Engineer: The target is a GNAT family acetyltransferase from the Terrabacteria group: MSKIPIMKTERLLLRPITHGDLEAIFDYSSSENVARYVTWQAHTSLEDTKAFMALIFNGYQQGNLMLWGIEYAGTIIGTIDFVTINDTHKYAEIGYVLSEDFWNKGFTTEATKKLIDFGFNELDLVSIQARCFEENIGSQKVMEKSGMQFEGLLRKSMLVKGQYQNVKMYAITDDYRNL

The starting minibinder is: DKVEEELERLLEFGDEHEDEFSEKEREILERLKEKFEKYKAAKDDGDRKRSYLMQLALIAYDFKEEYGGEADPVFLYYLNKFLAALADELYPFR

Predicted complex (target, then binder):
Amino acid sequence: MSKIPIMKTERLLLRPITHGDLEAIFDYSSSENVARYVTWQAHTSLEDTKAFMALIFNGYQQGNLMLWGIEYAGTIIGTIDFVTINDTHKYAEIGYVLSEDFWNKGFTTEATKKLIDFGFNELDLVSIQARCFEENIGSQKVMEKSGMQFEGLLRKSMLVKGQYQNVKMYAITDDYRNL
Amino acid sequence: DKVEEELERLLEFGDEHEDEFSEKEREILERLKEKFEKYKAAKDDGDRKRSYLMQLALIAYDFKEEYGGEADPVFLYYLNKFLAALADELYPFR
Repeated sequence: MSKIPIMKTERLLLRPITHGDLEAIFDYSSSENVARYVTWQAHTSLEDTKAFMALIFNGYQQGNLMLWGIEYAGTIIGTIDFVTINDTHKYAEIGYVLSEDFWNKGFTTEATKKLIDFGFNELDLVSIQARCFEENIGSQKVMEKSGMQFEGLLRKSMLVKGQYQNVKMYAITDDYRNL
Repeated sequence: DKVEEELERLLEFGDEHEDEFSEKEREILERLKEKFEKYKAAKDDGDRKRSYLMQLALIAYDFKEEYGGEADPVFLYYLNKFLAALADELYPFR
């Protein structure tokens, strides 16, 4: 897909990131707290962030990247994406990151619910999944509040920054909206 | 190492077709080669290797953005495969 749609929630605008978002993205990507539960290291310079953004812009050009910037009050405070999409079996996985200044305000849950709705209604998915490290309680709460159900703990399933992590798997299926 | 494989393929294509390229294409090939040697020389220094990979991504994408409309299509094919491998290496699973 060469262009993703712009979407709105109660408080958020979900849109493609652009070159003008550089400093906002660096601000949260340079936080060790933000990087704690992701696979990448905190950014140490604007060049790190430019490289990240270059990979995203390339993904947009190739038409394979479904990633939105999460905009609140005129600035990007995070990203949310379909990390994988399987069009044969109609499932996808959601991933996200949010600026620590905006944690615990329901923003990630709000964005996640919007992507779930989009995935079921516009992409005809039947299952939408997410995962988090066992220790990432905040992400676990986001998945639960988004209506996802716990499906299992995968022990030592990811090698991240030299450590094997236990991963919690969550999913929601398209029939929930008919109940 | 998928990143090394894709960059090596791009550089081999570049060496085989050097006289068919513009000055800009030859210039970026030299920049990629130089940075790749530094990446390989970093050995077990994971932070330095990651920094070089991020610099390689920026070099490749900046060329594509500025000169991609004029570049050889096969050169762009290899460049895009290298960029995709970089994305997978640097940002797996988020």

Analyst: Every structure and binding outcome here is predicted, not measured.

Engineer: With the starting design as the template, does the binder swap L83Y improve predicted binding?

Analyst: No, predicted binding declines sharply. L83, in the binder's fourth helix, rests against target N58. With tyrosine there, the mutant has no reliable placement on the target. A long, rigid ring may not fit the space leucine occupies.

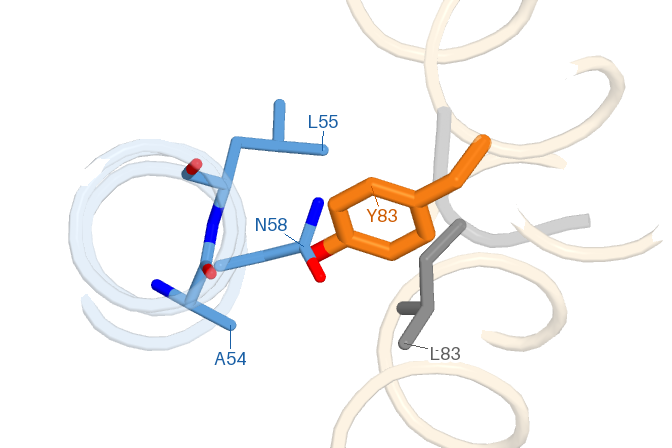
Binder swap L83Y, with the old side chain in gray, the new one in orange, and target A54, L55 and N58 in blue. Only one of the repeated predictions is pictured each time, with dashes for its possible hydrogen bonds; the text follows the consensus of the predictions, so the two can differ.

Engineer: Does L83V make a better or a worse binder?

Analyst: A far worse one, by prediction, and again without a dependable bound structure. Valine is hydrophobic but shorter, and may not reach target N58. Since both a larger and a smaller residue do badly, leucine's particular shape seems to matter.

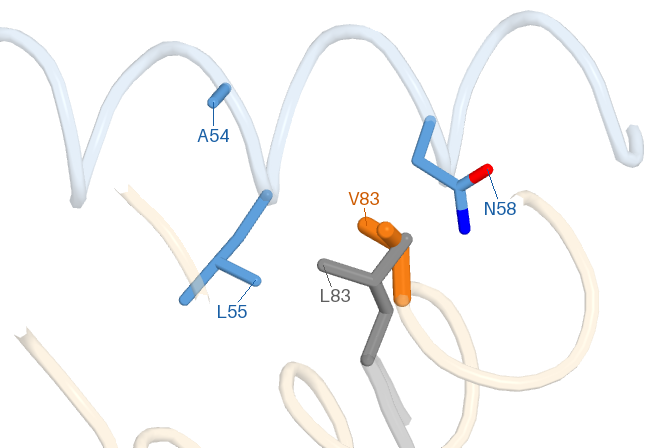
Binder swap L83V beside target A54, L55 and N58.

Engineer: With L90N, would you call the mutant stronger or weaker?

Analyst: Weaker, as modelled. L90, also in the fourth helix, only grazes target W40 and L55, and the mutant's contacts are uncertain. A small polar amide may be a poor substitute beside those hydrophobic residues, and asparagine also supports a helix less well than leucine.

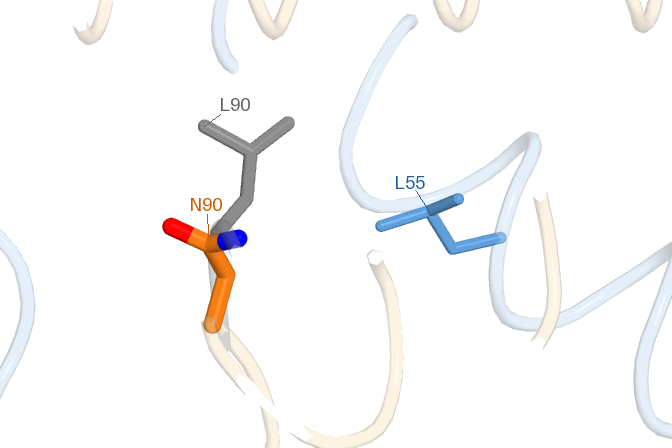
Binder swap L90N near target L55.

Engineer: True or false: L90R weakens the binder.

Analyst: True, it is predicted to be much weaker. No clear bound arrangement emerges. Arginine suits helices, so helix stability alone is unlikely to explain both swaps. The spot beside target W40 and L55 probably prefers a nonpolar side chain, light as the contact is.

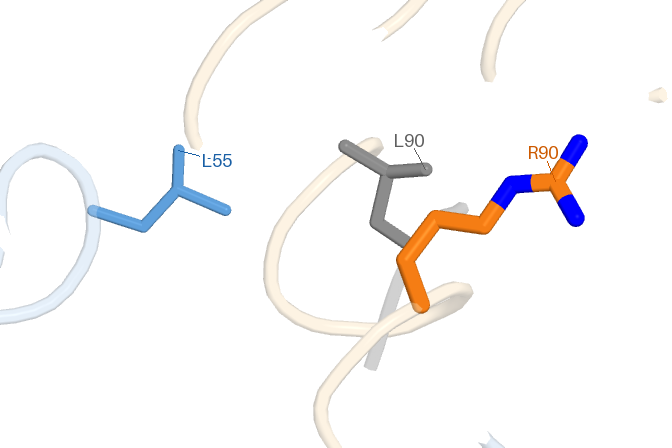
Binder swap L90R near target L55.

Engineer: Compared with the template, does Y91L improve binding?

Analyst: No, predicted binding is on a par, so the template keeps tyrosine. Y91, in the binder's terminal loop, lies against target W40, F52 and L55. Leucine holds on to F52 and L55. Elsewhere, binder F93 picks up target R131 while binder A87 loses target L55. Hydrophobic bulk seems able to do much of the ring's job.

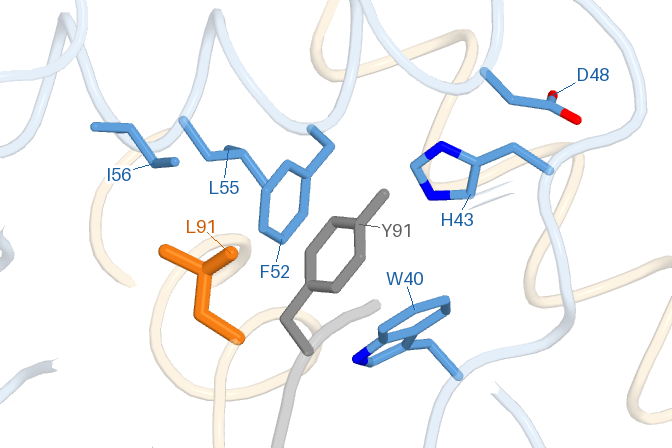
Binder swap Y91L among target W40, H43, F52 and L55.

Engineer: Is the E65N mutant a better or a worse binder?

Analyst: A worse one, in the prediction. E65, in the binder's third helix, hydrogen-bonds to target H19. The mutant cannot be placed with confidence, but asparagine is shorter and uncharged, so it may fail to reach or hold that histidine.

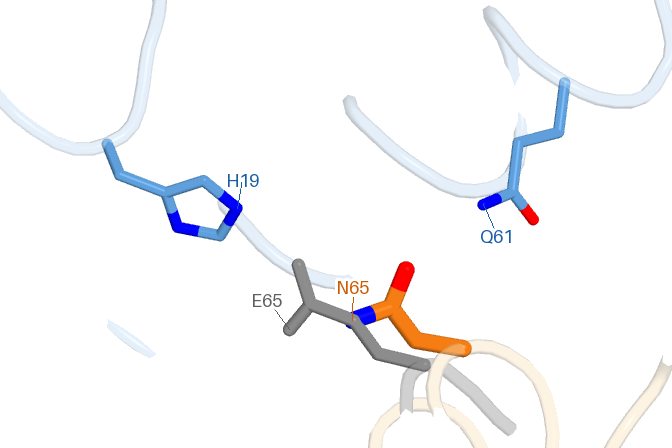
Binder swap E65N with target H19 and Q61.

Engineer: If Y91A and F93H are made together, is the result stronger or weaker?

Analyst: Far weaker, as computed. In the template, Y91 covers target W40, F52 and L55, and its loop neighbor F93 leans on target M158. The mutant has no trustworthy bound structure. Alanine removes most of one side chain and histidine makes the other more polar, so lost hydrophobic packing is plausible, though neither swap can be singled out.

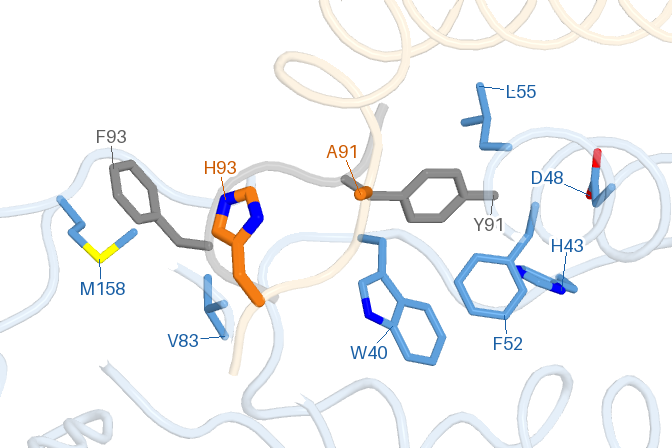
Binder swaps Y91A and F93H with target W40, F52, L55 and M158.

Engineer: True or false: Y61L with F93L makes a weaker binder.

Analyst: True, predicted binding falls steeply. Y61, in the third helix, lies across target A54, F57 and N58 and hydrogen-bonds to target Q61, while F93 meets target M158. Where the mutant sits is unclear. Leucine offers neither a flat aromatic face nor a hydroxyl, and the cost could come from either position or both.

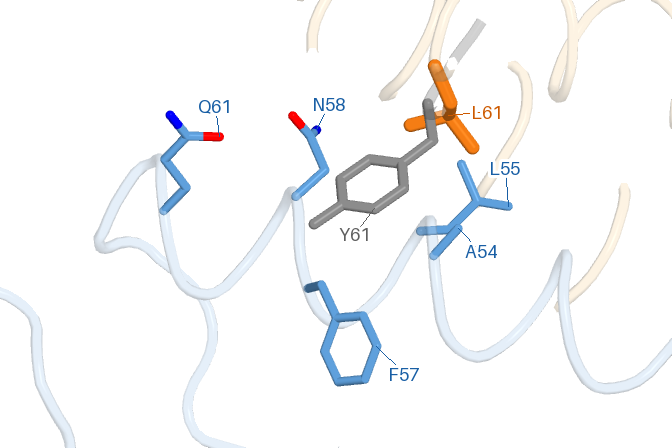
Binder swap Y61L facing target A54, F57, N58 and Q61.

Engineer: Does the K64V version bind better than the template?

Analyst: Yes, predicted binding improves, and this mutant becomes the template. K64, in the third helix, hydrogen-bonds to target N58 and Q61. Valine only brushes them, but binder N80 gains a hydrogen bond to target N58. Perhaps pinning down a flexible, charged lysine costs more than its bonds return, and removing it frees N58 for another partner.

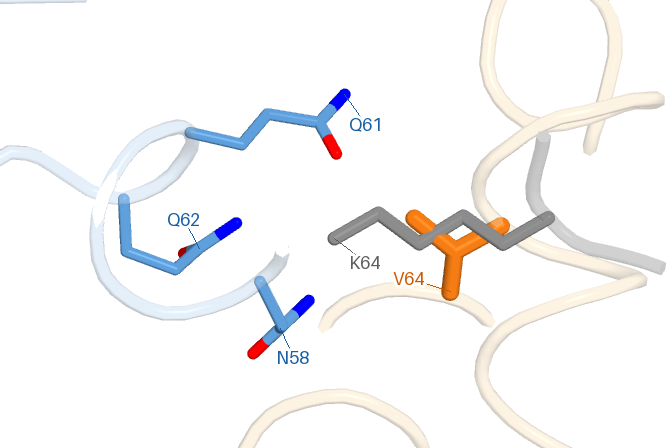
Binder swap K64V beside target N58, Q61 and Q62.

Engineer: On that template, does L83M give a better or a worse binder?

Analyst: A much worse one, by prediction. Methionine keeps leucine's contact with target N58 and adds target L55. In the binder's loop, the backbone hydrogen bond to target T39 passes from P92 to F93, which also settles against that threonine. These contacts don't explain so large a drop.

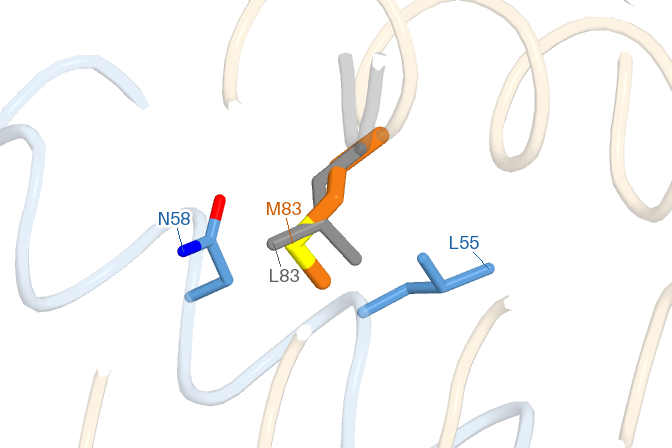
Binder swap L83M beside target L55 and N58.

Engineer: Would you call Y61G plus F93M stronger or weaker?

Analyst: Weaker, as modelled. Glycine gives up the tyrosine's packing against target A54, F57 and N58. F93 touches target R131 and M158 in this template, and methionine keeps both. That points toward the glycine, which can also loosen a helix, but the pair doesn't isolate it.

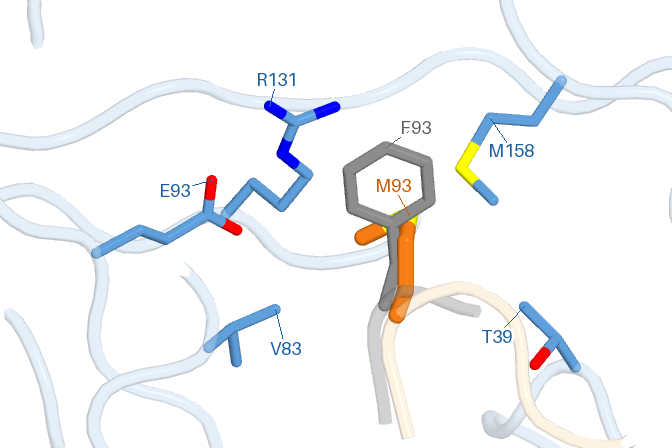
Binder swap F93M with target T39, V83, R131 and M158.

Engineer: True or false: M54Y with L86A weakens binding.

Analyst: True, it is expected to be far weaker. M54, in the third helix, nestles against target D48 and A51, and L86, in the fourth, skims target L55. No convincing complex emerges for the mutant. Tyrosine may crowd the first site, or alanine may leave a gap at the second.

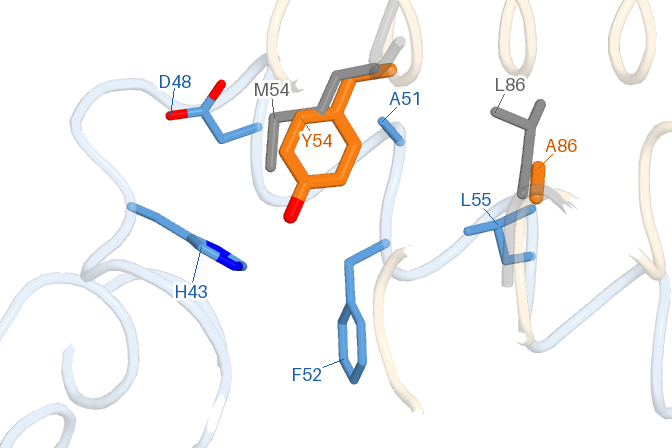
Binder swaps M54Y and L86A with target D48, A51, F52 and L55.

Engineer: Does F93V alone improve on the template?

Analyst: No, predicted binding declines. Phenylalanine presses on target R131 and M158, whereas valine makes only glancing contact with target V83 and M158. Binder L90 closes onto target L55, but binder P92 loses its backbone hydrogen bond to target T39, and binder R94 loses its salt bridge to target D81. A large side chain here probably helps seat the whole loop.

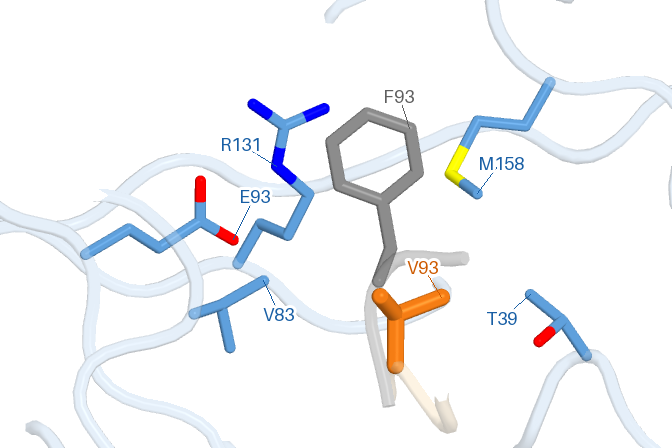
Binder swap F93V with target T39, V83, R131 and M158.

Engineer: Do F93T and R94Q together make a better or a worse binder?

Analyst: A far worse one, as computed, with no dependable placement. Threonine is about as small as valine, so it likely covers little of target R131 and M158. R94, the binder's last residue, lies against target L67 and pairs with target D81, and neutral glutamine cannot form that salt bridge. Both swaps may contribute.

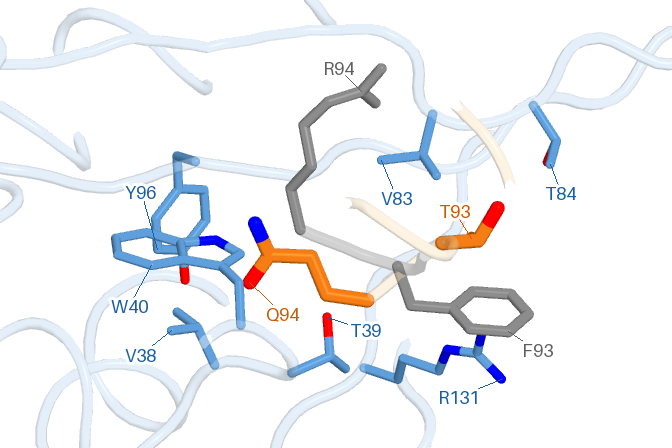
Binder swaps F93T and R94Q near target T39, W40, V83 and R131.

Engineer: With just R94A, is the mutant stronger or weaker?

Analyst: Much weaker, in the prediction. Its position on the target is uncertain even with F93 intact. Alanine has neither the length to reach target L67 nor the charge to pair with target D81, which suggests that arginine anchors the end of the chain.

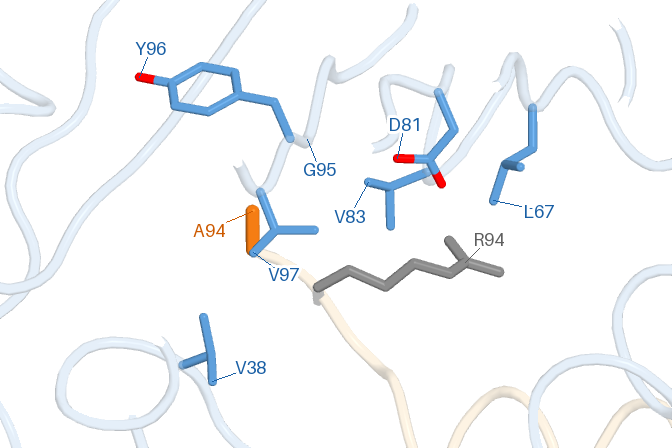
Binder swap R94A among target L67, D81, V83 and V97.

Engineer: True or false: Y61W with A84R makes the binder weaker.

Analyst: False, it is predicted to be stronger, and both swaps join K64V in the template. Tryptophan keeps the packing against target A54, F57 and N58 and extends it to target Q61. In the fourth helix, A84 has no consistent target contact, while arginine just reaches target N64. The broader ring may cover the target helix better, but the credit cannot be divided between the swaps.

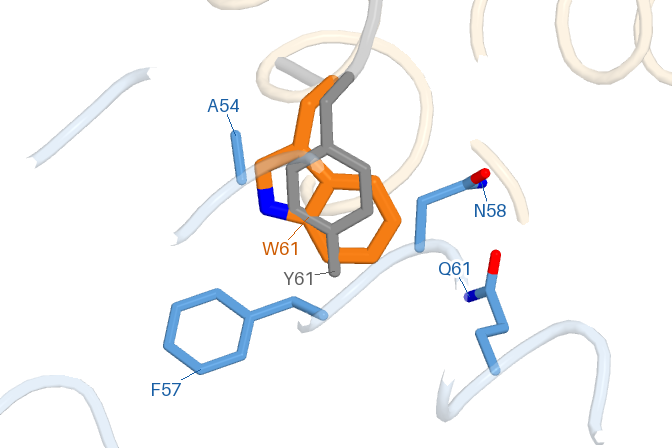
Binder swap Y61W facing target A54, F57, N58 and Q61.

Engineer: Against this template, does E65L with L83F improve binding?

Analyst: No, modelled binding declines sharply. Leucine at 65 loses the hydrogen bond to target H19. Phenylalanine at 83 adds target L55 to its contact with N58, but binder A87 loses L55. Binder N80 shifts its hydrogen bond from target N58 to Q62, and F93 gains a backbone bond to target T39. Either swap could be costly, since single swaps at both positions also do poorly.

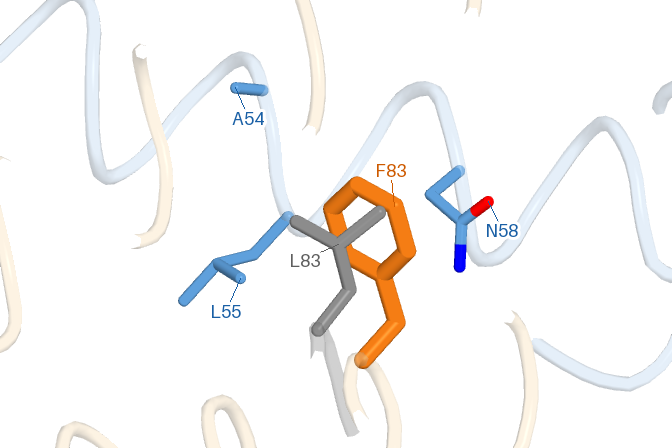
Binder swap L83F beside target A54, L55 and N58.

Engineer: Does A87L turn the template into a better or a worse binder?

Analyst: A far better one, by prediction, so the swap is kept. A87, in the fourth helix, already touches target L55, and leucine meets it with more hydrophobic surface. Binder L86 now rests on L55 too, binder R84 hydrogen-bonds to the backbone of target N64, and binder Y91 hydrogen-bonds to target H43. Binder P92 loses its backbone bond to target T39. Leucine plausibly fills space that alanine leaves empty and helps its neighbors settle.

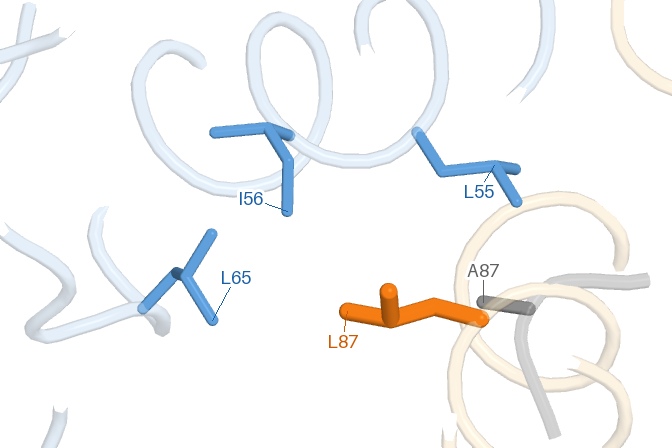
Binder swap A87L with target L55, I56 and L65.

Engineer: Which design is best overall?

Analyst: The one carrying Y61W, K64V, A84R and A87L, which has a confidently modelled interface and is predicted to bind far better than the start: DKVEEELERLLEFGDEHEDEFSEKEREILERLKEKFEKYKAAKDDGDRKRSYLMQLALIAWDFVEEYGGEADPVFLYYLNKFLRALLDELYPFR

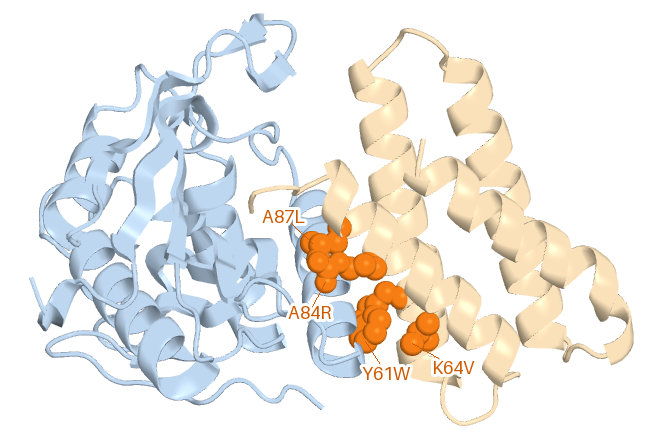
The whole final complex, with the target in pale blue, the binder in pale orange and the side chains that differ from the start as orange spheres.

Engineer: What does this target want from a binder?

Analyst: The predictions favor hydrophobic cover around target L55, from binder leucines at 86 and 87 and a bulky residue at 91, where tyrosine and leucine are comparable. Along the same target helix, they favor leucine specifically at binder 83 and valine over lysine at 64, with binder N80 bonding to target N58. Methionine at 54, a broad aromatic at 61 and arginine at 84 also belong to the best design, though their support comes from paired swaps.

Beyond that helix, they favor binder E65 for target H19, a large hydrophobic residue like F93 against target R131 and M158, and the long, positive R94 for target D81 and L67.

They argue against reshaping binder 83, putting polar or charged residues at 90, shrinking 93, or giving up the charged side chains at 65 and 94. Added contacts alone are a poor guide: methionine at 83 reaches more of the target yet fares much worse, while leucine at 87 keeps the same partner and fares much better.